# A nanobody against a bacterial transcriptional regulator

The target was a bacterial transcriptional regulator, or possibly one domain of it: MGDFEVTRRTTIAADPARIHGFIDNFRQWRLWSPWEDADPQLARTYTGPESGLGARYTWRGNRKAGAGAMEIKADAEREIGIELVFEKPFKATNFVTFTLTPTAGGTEVTWRMTGTHSGLMGMLGKVFPIDNLIGKDFDKGLARLKTIAESA

The starting nanobody, numbered sequentially rather than by an antibody scheme: QVQLVESGGGSVQAGGSLRLSCAASGRTSSINPMAWFRQAPGKERENVAVINVKTGRTYYAESVKGRFTISRDNAKNTVYLQMNSLKPEDTAVYYCAAFRVTIGPLGQPIVDDYWGQGTQVTVSS

Computed backbone of the complex, before any changes:
């Protein structure tokens, strides 16, 4: 069993409430998430509340984008918890937390994901830096989030 | 595409040694890691050893640790499995595997895998 944790942070010159709005509404993820790079023909389905606890997003795309679902399981002023389920190419259930910590110049946003690498992924992770590659993807998303949250 | 060709299998008495080779050809530049798997009759295919072909880091199944060594010759695009102190329980078809690992959005791993045809190893007591 290969439990893993990937954590990345950035500081955004915006109030926590503004940043929170880009994360707790999955329709807003199109503005900052790397999804737009993976499959321009991505099928998206949104169910439940538009934002916050219980909001749910399901996607299905090409080989690169895969298929899966996200659901907000916790929604507080400075913390958003998401269950992330991948169906393709490999099945996995991961837990994602965004933490919004006020700072003198804005907000420190922490993107944390935990899960278990098993089967093929667990074996590959013994010698290949899968977690570092995931972290680079997180850095890209946080940079985009910073850009839009600091705009107008 | 990547093609993998195993060689070096055969029959040996318990306590003996064999060296398997896996030659990779095609689009090999982005391949990492490479591995050996085996499948005994009536059993699931299992990982035996894996190597990061760029750093040389390795990992072994407990059942072969200390007896088997995975290695790579970068100039030949070839991965080896040196099998020492062989036991009847090591009898299986051995498969070479190669992987291309990329990370998609939200940290979603994408793995392309390539497999050889397998080579029989038979260890008699």
């Amino acid at each position: 069993m290969g439990d893993f944790e990937v954590t990345r942070r950035t500081t955004i010159a915006a109030d926590p409430a503004r940043i929170h709005g880009f994360i707790d509404n999955f329709r807003q993820w199109r503005l900052w998430s790397p999804w737009e790079d993976a499959d321009p023909q991505l099928a998206r389905t949104y169910t439940g509340p538009e934002s916050g606890l219980g909001a749910r997003y399901t996607w299905r795309g090409n080989r690169k984008a895969g298929a899966g679902a996200m659901e907000i399981k916790a929604d507080a002023e400075r913390e958003i918890g998401i269950e992330l389920v991948f169906e393709k190419p490999f099945k996995a259930t991961n837990f994602v937390t965004f933490t919004l910590t006020p700072t003198a110049g804005g907000t420190e946003v922490t993107w944390r994901m935990t899960g278990t690498h098993s089967g093929l992924m667990g074996m590959l992770g013994k010698v290949f830096p899968i977690d570092n590659l995931i972290g680079k993807d997180f850095d890209k998303g946080l940079a985009r989030l910073k850009t839009i949250a600091e705009s107008a | 595409q990547v093609q993998l060709v195993e060689s070096g299998g055969g029959s040996v008495q318990a306590g003996g040694s064999l060296r398997l080779s896996c030659a990779a050809s095609g689009r090999t530049s982005s391949i990492n890691p490479m591995a050996w798997f085996r499948q005994a009759p009536g059993k699931e295919r299992e990982n035996v050893a894996v190597i990061n072909v760029k750093t040389g880091r390795t990992y072994y199944a407990e059942s072969v640790k200390g007896r088997f060594t995975i290695s790579r010759d970068n100039a030949k695009n070839t991965v080896y499995l040196q099998m020492n102190s062989l036991k009847p329980e090591d009898t299986a078809v051995y498969y070479c595997a190669a992987f291309r690992v990329t990370i998609g959005p939200l940290g979603q791993p994408i793995v392309d895998d390539y497999w050889g045809q397998g080579t029989q190893v038979t260890v008699s007591s």

All structures and binding effects described here were computed, and none was measured.

## The CDR3 tip and the CDR2 edge

Introduced together into the starting nanobody, R57K, V101I, L106V and I110V produced a predicted gain in binding. In CDR3, Ile101 kept the contact with target Phe128 and also reached Leu124. Val106 stayed against the target's Trp35, Met70 and Leu84 but fell short of Trp29, while Val110 still lay on target Lys64. In CDR2, Lys57 preserved arginine's hydrogen bond to the backbone of target Lys126. The extra hydrophobic reach at 101 may have helped, though no substitution was isolated. This mutant became the parent, the design to which further changes were made.

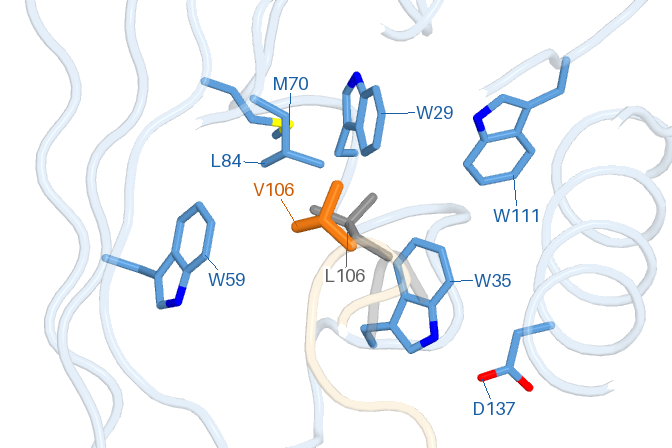
L106V, with the old side chain in gray, the new one in orange and target residues including Trp29, Trp35, Met70 and Leu84 in blue. In every panel, a dashed line is a polar contact in that particular model; a bond that most other predictions lack is treated as absent in the text.

With P33G, G104D, P105D and V110T, binding was likely to be poorer. In CDR1, Pro33 had covered the target's Leu124, Val127 and Phe128, whereas glycine only grazed Phe128. Asp105 traded proline's packing on target Trp35, Ala38, Trp59 and Ala65 for a salt bridge to Lys64. Asp104 found no stable partner, Thr110 added contact with target Arg63, and the binder shifted on the target. The salt bridge probably could not repay the lost nonpolar packing, and the parent was kept.

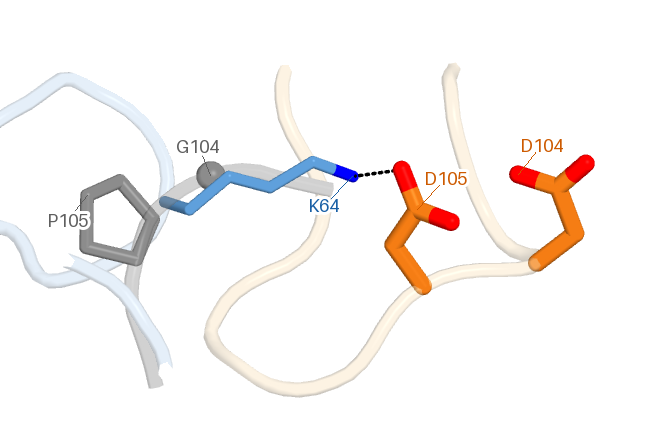
P105D and G104D near target Lys64, with the old binder superimposed on the new pose.

With P105L in place, the target was predicted to be engaged better than by the parent. Leucine retained the target's Trp35, Trp59 and Ala65 and exchanged Ala38 for Leu42, suggesting that this hydrophobic pocket had room for a longer side chain. The substitution was carried forward.

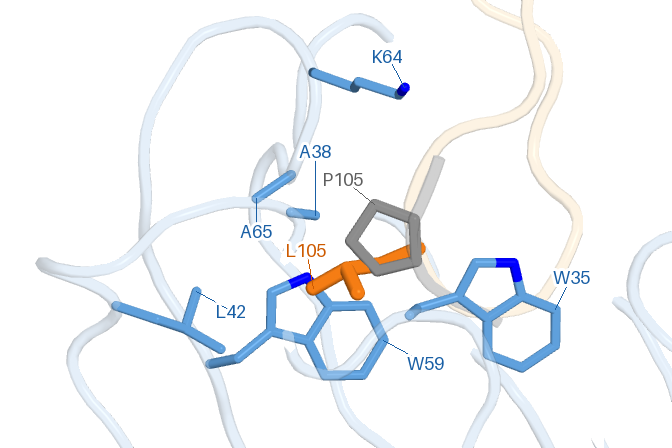
P105L among target Trp35, Ala38, Leu42, Trp59, Lys64 and Ala65.

The expected effect of N52M, K57Q, L105I and Q108M on affinity was strongly detrimental. Asn52 and Lys57 had hydrogen-bonded to the target backbone at Val127 and Lys126, and both bonds disappeared. Ile105 made a backbone hydrogen bond with target Lys64 but no longer reached Leu42. Met108 spread over the target's Phe86, Pro89, Phe90 and Ala92, giving up glutamine's bond to the Phe90 backbone. Losing these polar anchors plausibly outweighed the added packing, and the set was dropped.

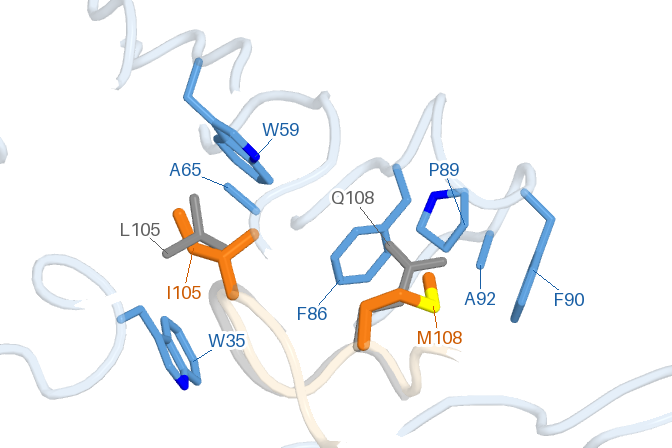
L105I and Q108M with target Trp35, Trp59, Ala65, Phe86, Pro89, Phe90 and Ala92.

## Beside Phe128 and Leu133

Carrying N32H, the binder appeared in the model to roughly match the parent. Histidine rested on target Phe128 as asparagine had, so the ring seemed to add little at this CDR1 position. Asn32 stayed.

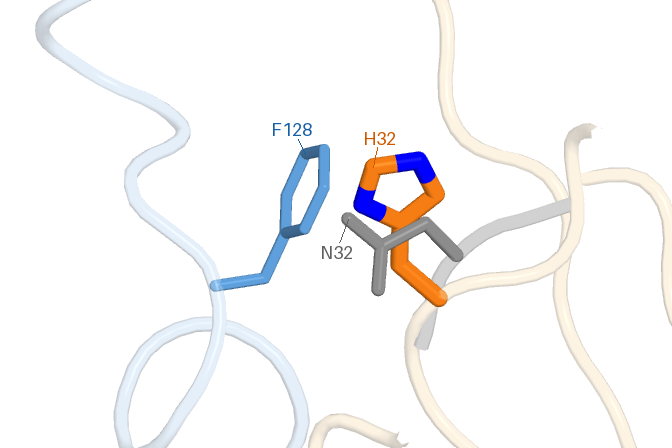
N32H beside target Phe128.

The I103F mutant was predicted to underperform the parent. Isoleucine had packed on both Leu133 and Ile134 of a target helix, while phenylalanine held only Leu133, and nearby binder Leu105 lost target Leu42. A flat ring probably fitted this surface less well than a compact, branched side chain. Ile103 was retained.

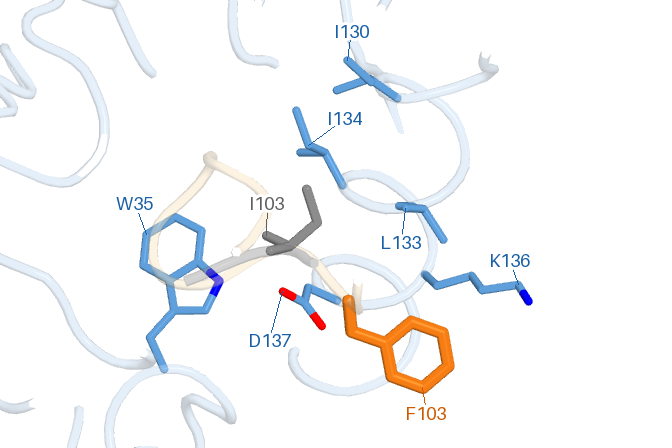
I103F near target Trp35, Ile130, Leu133, Ile134 and Asp137.

## The hydrophobic side chains of CDR3

Added to the parent, F99Y and V106L gave a computed gain in binding. Tyr99 lay on the target's Leu120 and Leu124 just as phenylalanine had. The restored Leu106 kept valine's contacts with target Trp35, Trp59, Leu84 and Phe86 and extended to Trp29 and Met70. Fuller occupation of this aromatic pocket was the more visible explanation, although the two changes were not separated. Both entered the parent.

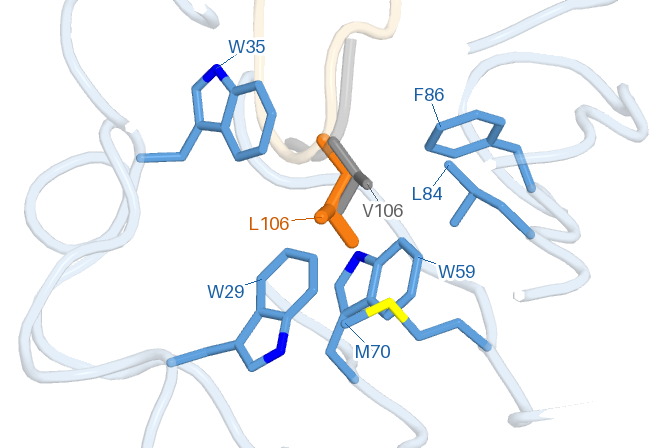
V106L among target Trp29, Trp35, Trp59, Met70, Leu84 and Phe86.

With L106P, binding was likely to be far poorer. Proline fell short of target Trp29 and Met70, and binder Gly104 lost its backbone hydrogen bond to target Trp35. Valine had also missed those two residues in the previous parent, so the size of the loss may have reflected proline's constraint on the loop as well. Leucine stayed.

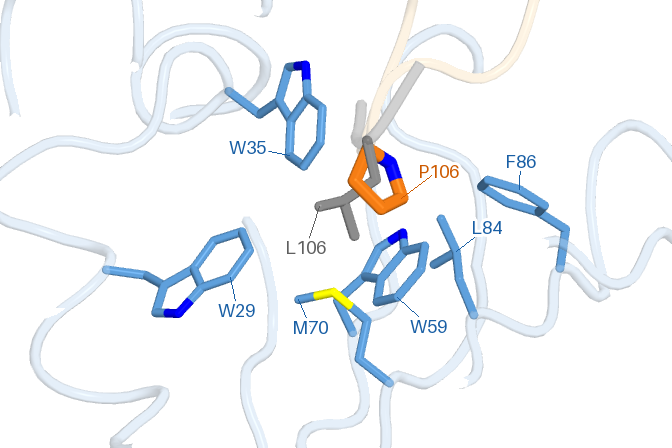
L106P with target Trp29, Trp35, Trp59, Met70, Leu84 and Phe86.

With I101K in place, the modelled binder engaged the target far worse than the parent did. Lysine still touched target Phe128 but left Leu124. The disturbance spread, as binder Tyr99 also lost Leu124, Ile103 lost target Ile134, and Lys57 lost its hydrogen bond. A charge was probably costly on so nonpolar a patch, and it was not adopted.

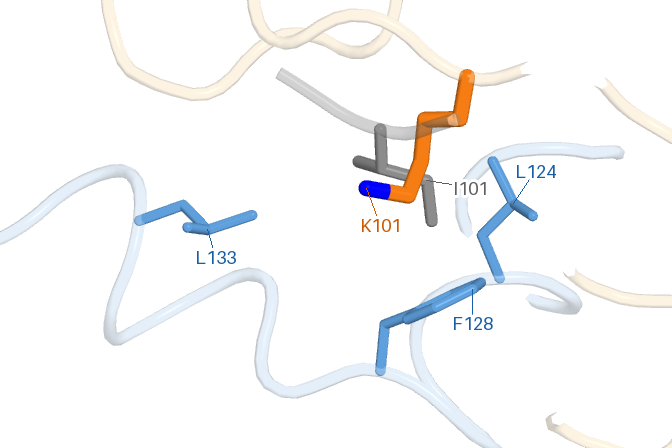
I101K near target Leu124, Phe128 and Leu133.

## CDR2 and the region around Trp35

The predicted effect of I51Y, G104E, L105Y and L106I on affinity was severely detrimental. Position 51 in CDR2 only brushed target Val127, before and after. Glu104 lost the backbone bond to target Trp35 and lay near Asp137, a like charge. Tyr105 made only glancing contacts where leucine had packed on the target's Leu42, Trp59 and Ala65, and Ile106 lost Trp29, Met70 and Leu84. The loop tip seemed poorly seated, but no single substitution could be blamed. The parent was unchanged.

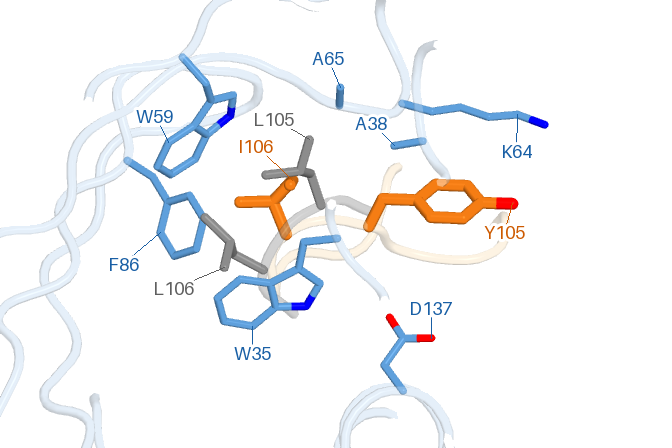
L106I and L105Y with target Trp35, Ala38, Trp59, Lys64, Ala65, Phe86 and Asp137.

The N52P binder appeared to fall far below the parent in predicted binding. Proline still touched target Val127 but could not donate a hydrogen bond to its backbone, and binder Lys57 lost both its bond to Lys126 and its packing on Val127. As with the earlier mutant containing Met52, this suggested that Asn52 helped fasten CDR2 to the end of the target helix. Asparagine was kept.

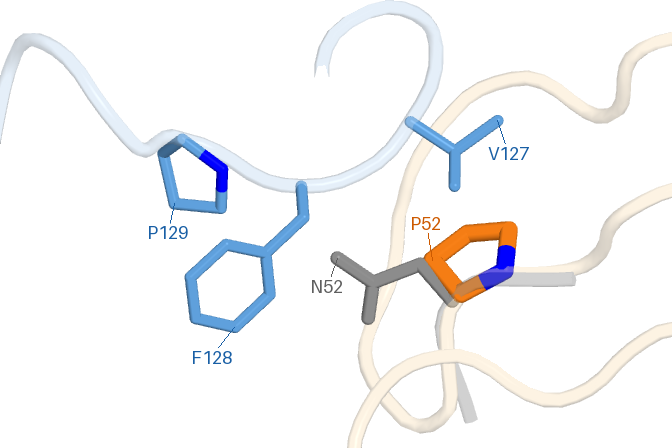
N52P beside target Val127, Phe128 and Pro129.

The combination of N32H, I103L, L105R and L106I was computed to underperform the parent by a wide margin. His32 again rested on target Phe128, and Leu103 exchanged target Ile134 for Asp137. Arg105 kept the backbone bond to target Lys64 but none of leucine's packing, while Ile106 held only the target's Trp35 and Trp59. Since N32H alone had been neutral, the loosened CDR3 tip was the likelier cause. None of these was carried forward.

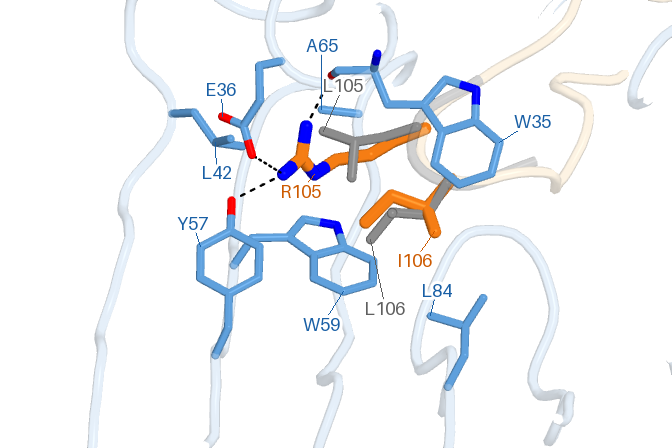
L105R and L106I with target Trp35, Glu36, Leu42, Tyr57, Trp59, Ala65 and Leu84.

## The base and tip of CDR3

Introduced as a pair, Y99G and L105Y produced a predicted loss in binding. Glycine gave up the packing on target Leu120 and Leu124. Tyr105, this time flanked by Gly104 and Leu106, kept leucine's contacts, added the target's Trp35, Ala38 and Tyr57, and hydrogen-bonded to Tyr57. The missing ring at 99 looked like the source of the loss, and the parent stood.

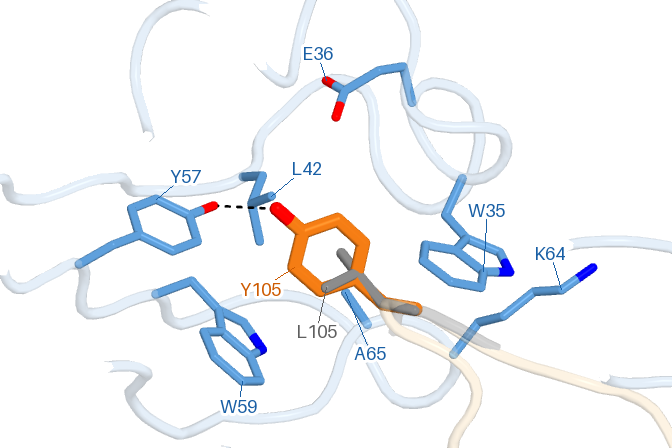
L105Y, in the mutant also carrying Y99G, among target Trp35, Leu42, Tyr57, Trp59, Lys64 and Ala65.

When L105Y was made alone, binding was likely to be better. Tyrosine made the same extended contacts, its ring filling the pocket and its hydroxyl offering a natural partner for target Tyr57. The comparison assigned the preceding loss to Y99G, and implied that tyrosine's poor seating in the earlier four-substitution mutant had come from the accompanying changes. This mutant became the parent.

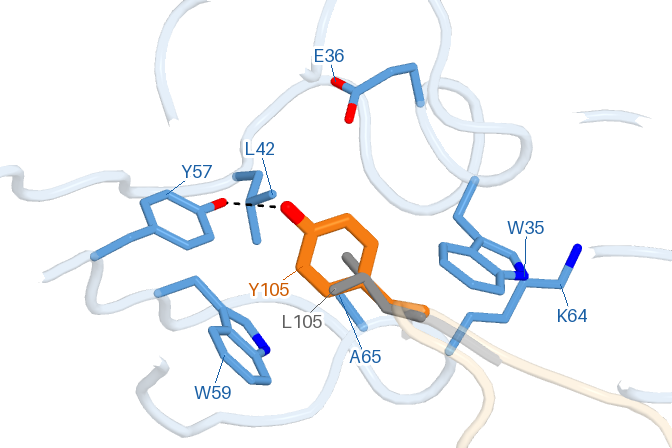
L105Y alone among target Trp35, Leu42, Tyr57, Trp59, Lys64 and Ala65.

With G104V in place, the target was predicted to be engaged about as well as by the parent. Valine packed on target Lys64, and binder Ile101 and Pro109 picked up target Ile130. However, the backbone hydrogen bonds from position 104 to target Trp35 and from binder Val111 to target Arg63 were lost. The gains and losses apparently cancelled, and Gly104 remained.

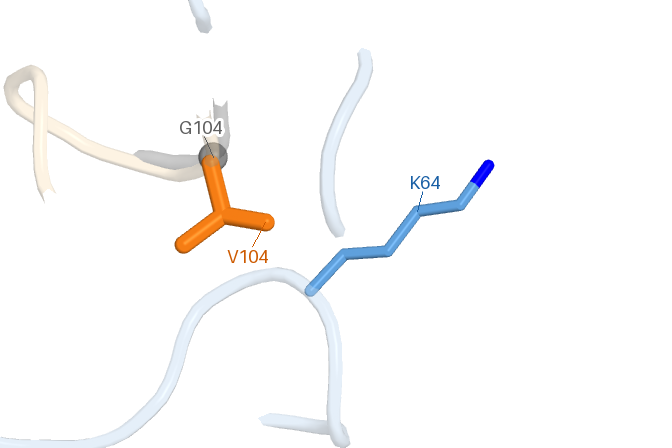
G104V beside target Lys64.

## The interface as a whole

The best design was the parent that had acquired L105Y. It differed from the start by R57K, F99Y, V101I, P105Y and I110V, and was predicted to bind far better, with a confidently modelled interface.

Its sequence was: QVQLVESGGGSVQAGGSLRLSCAASGRTSSINPMAWFRQAPGKERENVAVINVKTGKTYYAESVKGRFTISRDNAKNTVYLQMNSLKPEDTAVYYCAAYRITIGYLGQPVVDDYWGQGTQVTVSS

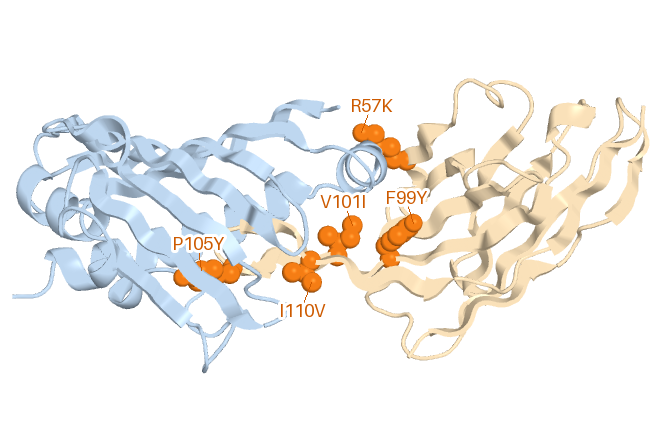
The whole final complex, with the target in pale blue, the binder in pale orange and side chains that differ from the start as orange spheres.

The predictions favored a CDR3 tip that filled the target's aromatic pocket. Binder position 105 did best with tyrosine, which combined broad packing with a hydrogen bond to target Tyr57, and position 106 with leucine, which reached target Trp29 and Met70. Along the target helices from Leu120 to Ile134, they favored an aromatic ring at binder position 99 and isoleucine at 101 and 103, with Pro33 covering the same hydrophobic surface.

Around this core, the better designs kept Asn52 and a long basic side chain at binder position 57 bonded to the target backbone. They also retained Gln108 near target Phe90 and the salt bridge from Asp112 to target Arg63, although neither was tested alone. Positions 32 and 104 tolerated histidine and valine, respectively, without benefit.

The predictions argued against proline at 52 or 106, glycine at 99, lysine at 101 and phenylalanine at 103. Charged residues at 104 or 105 and isoleucine at 106 also looked unpromising, though they appeared only alongside other substitutions.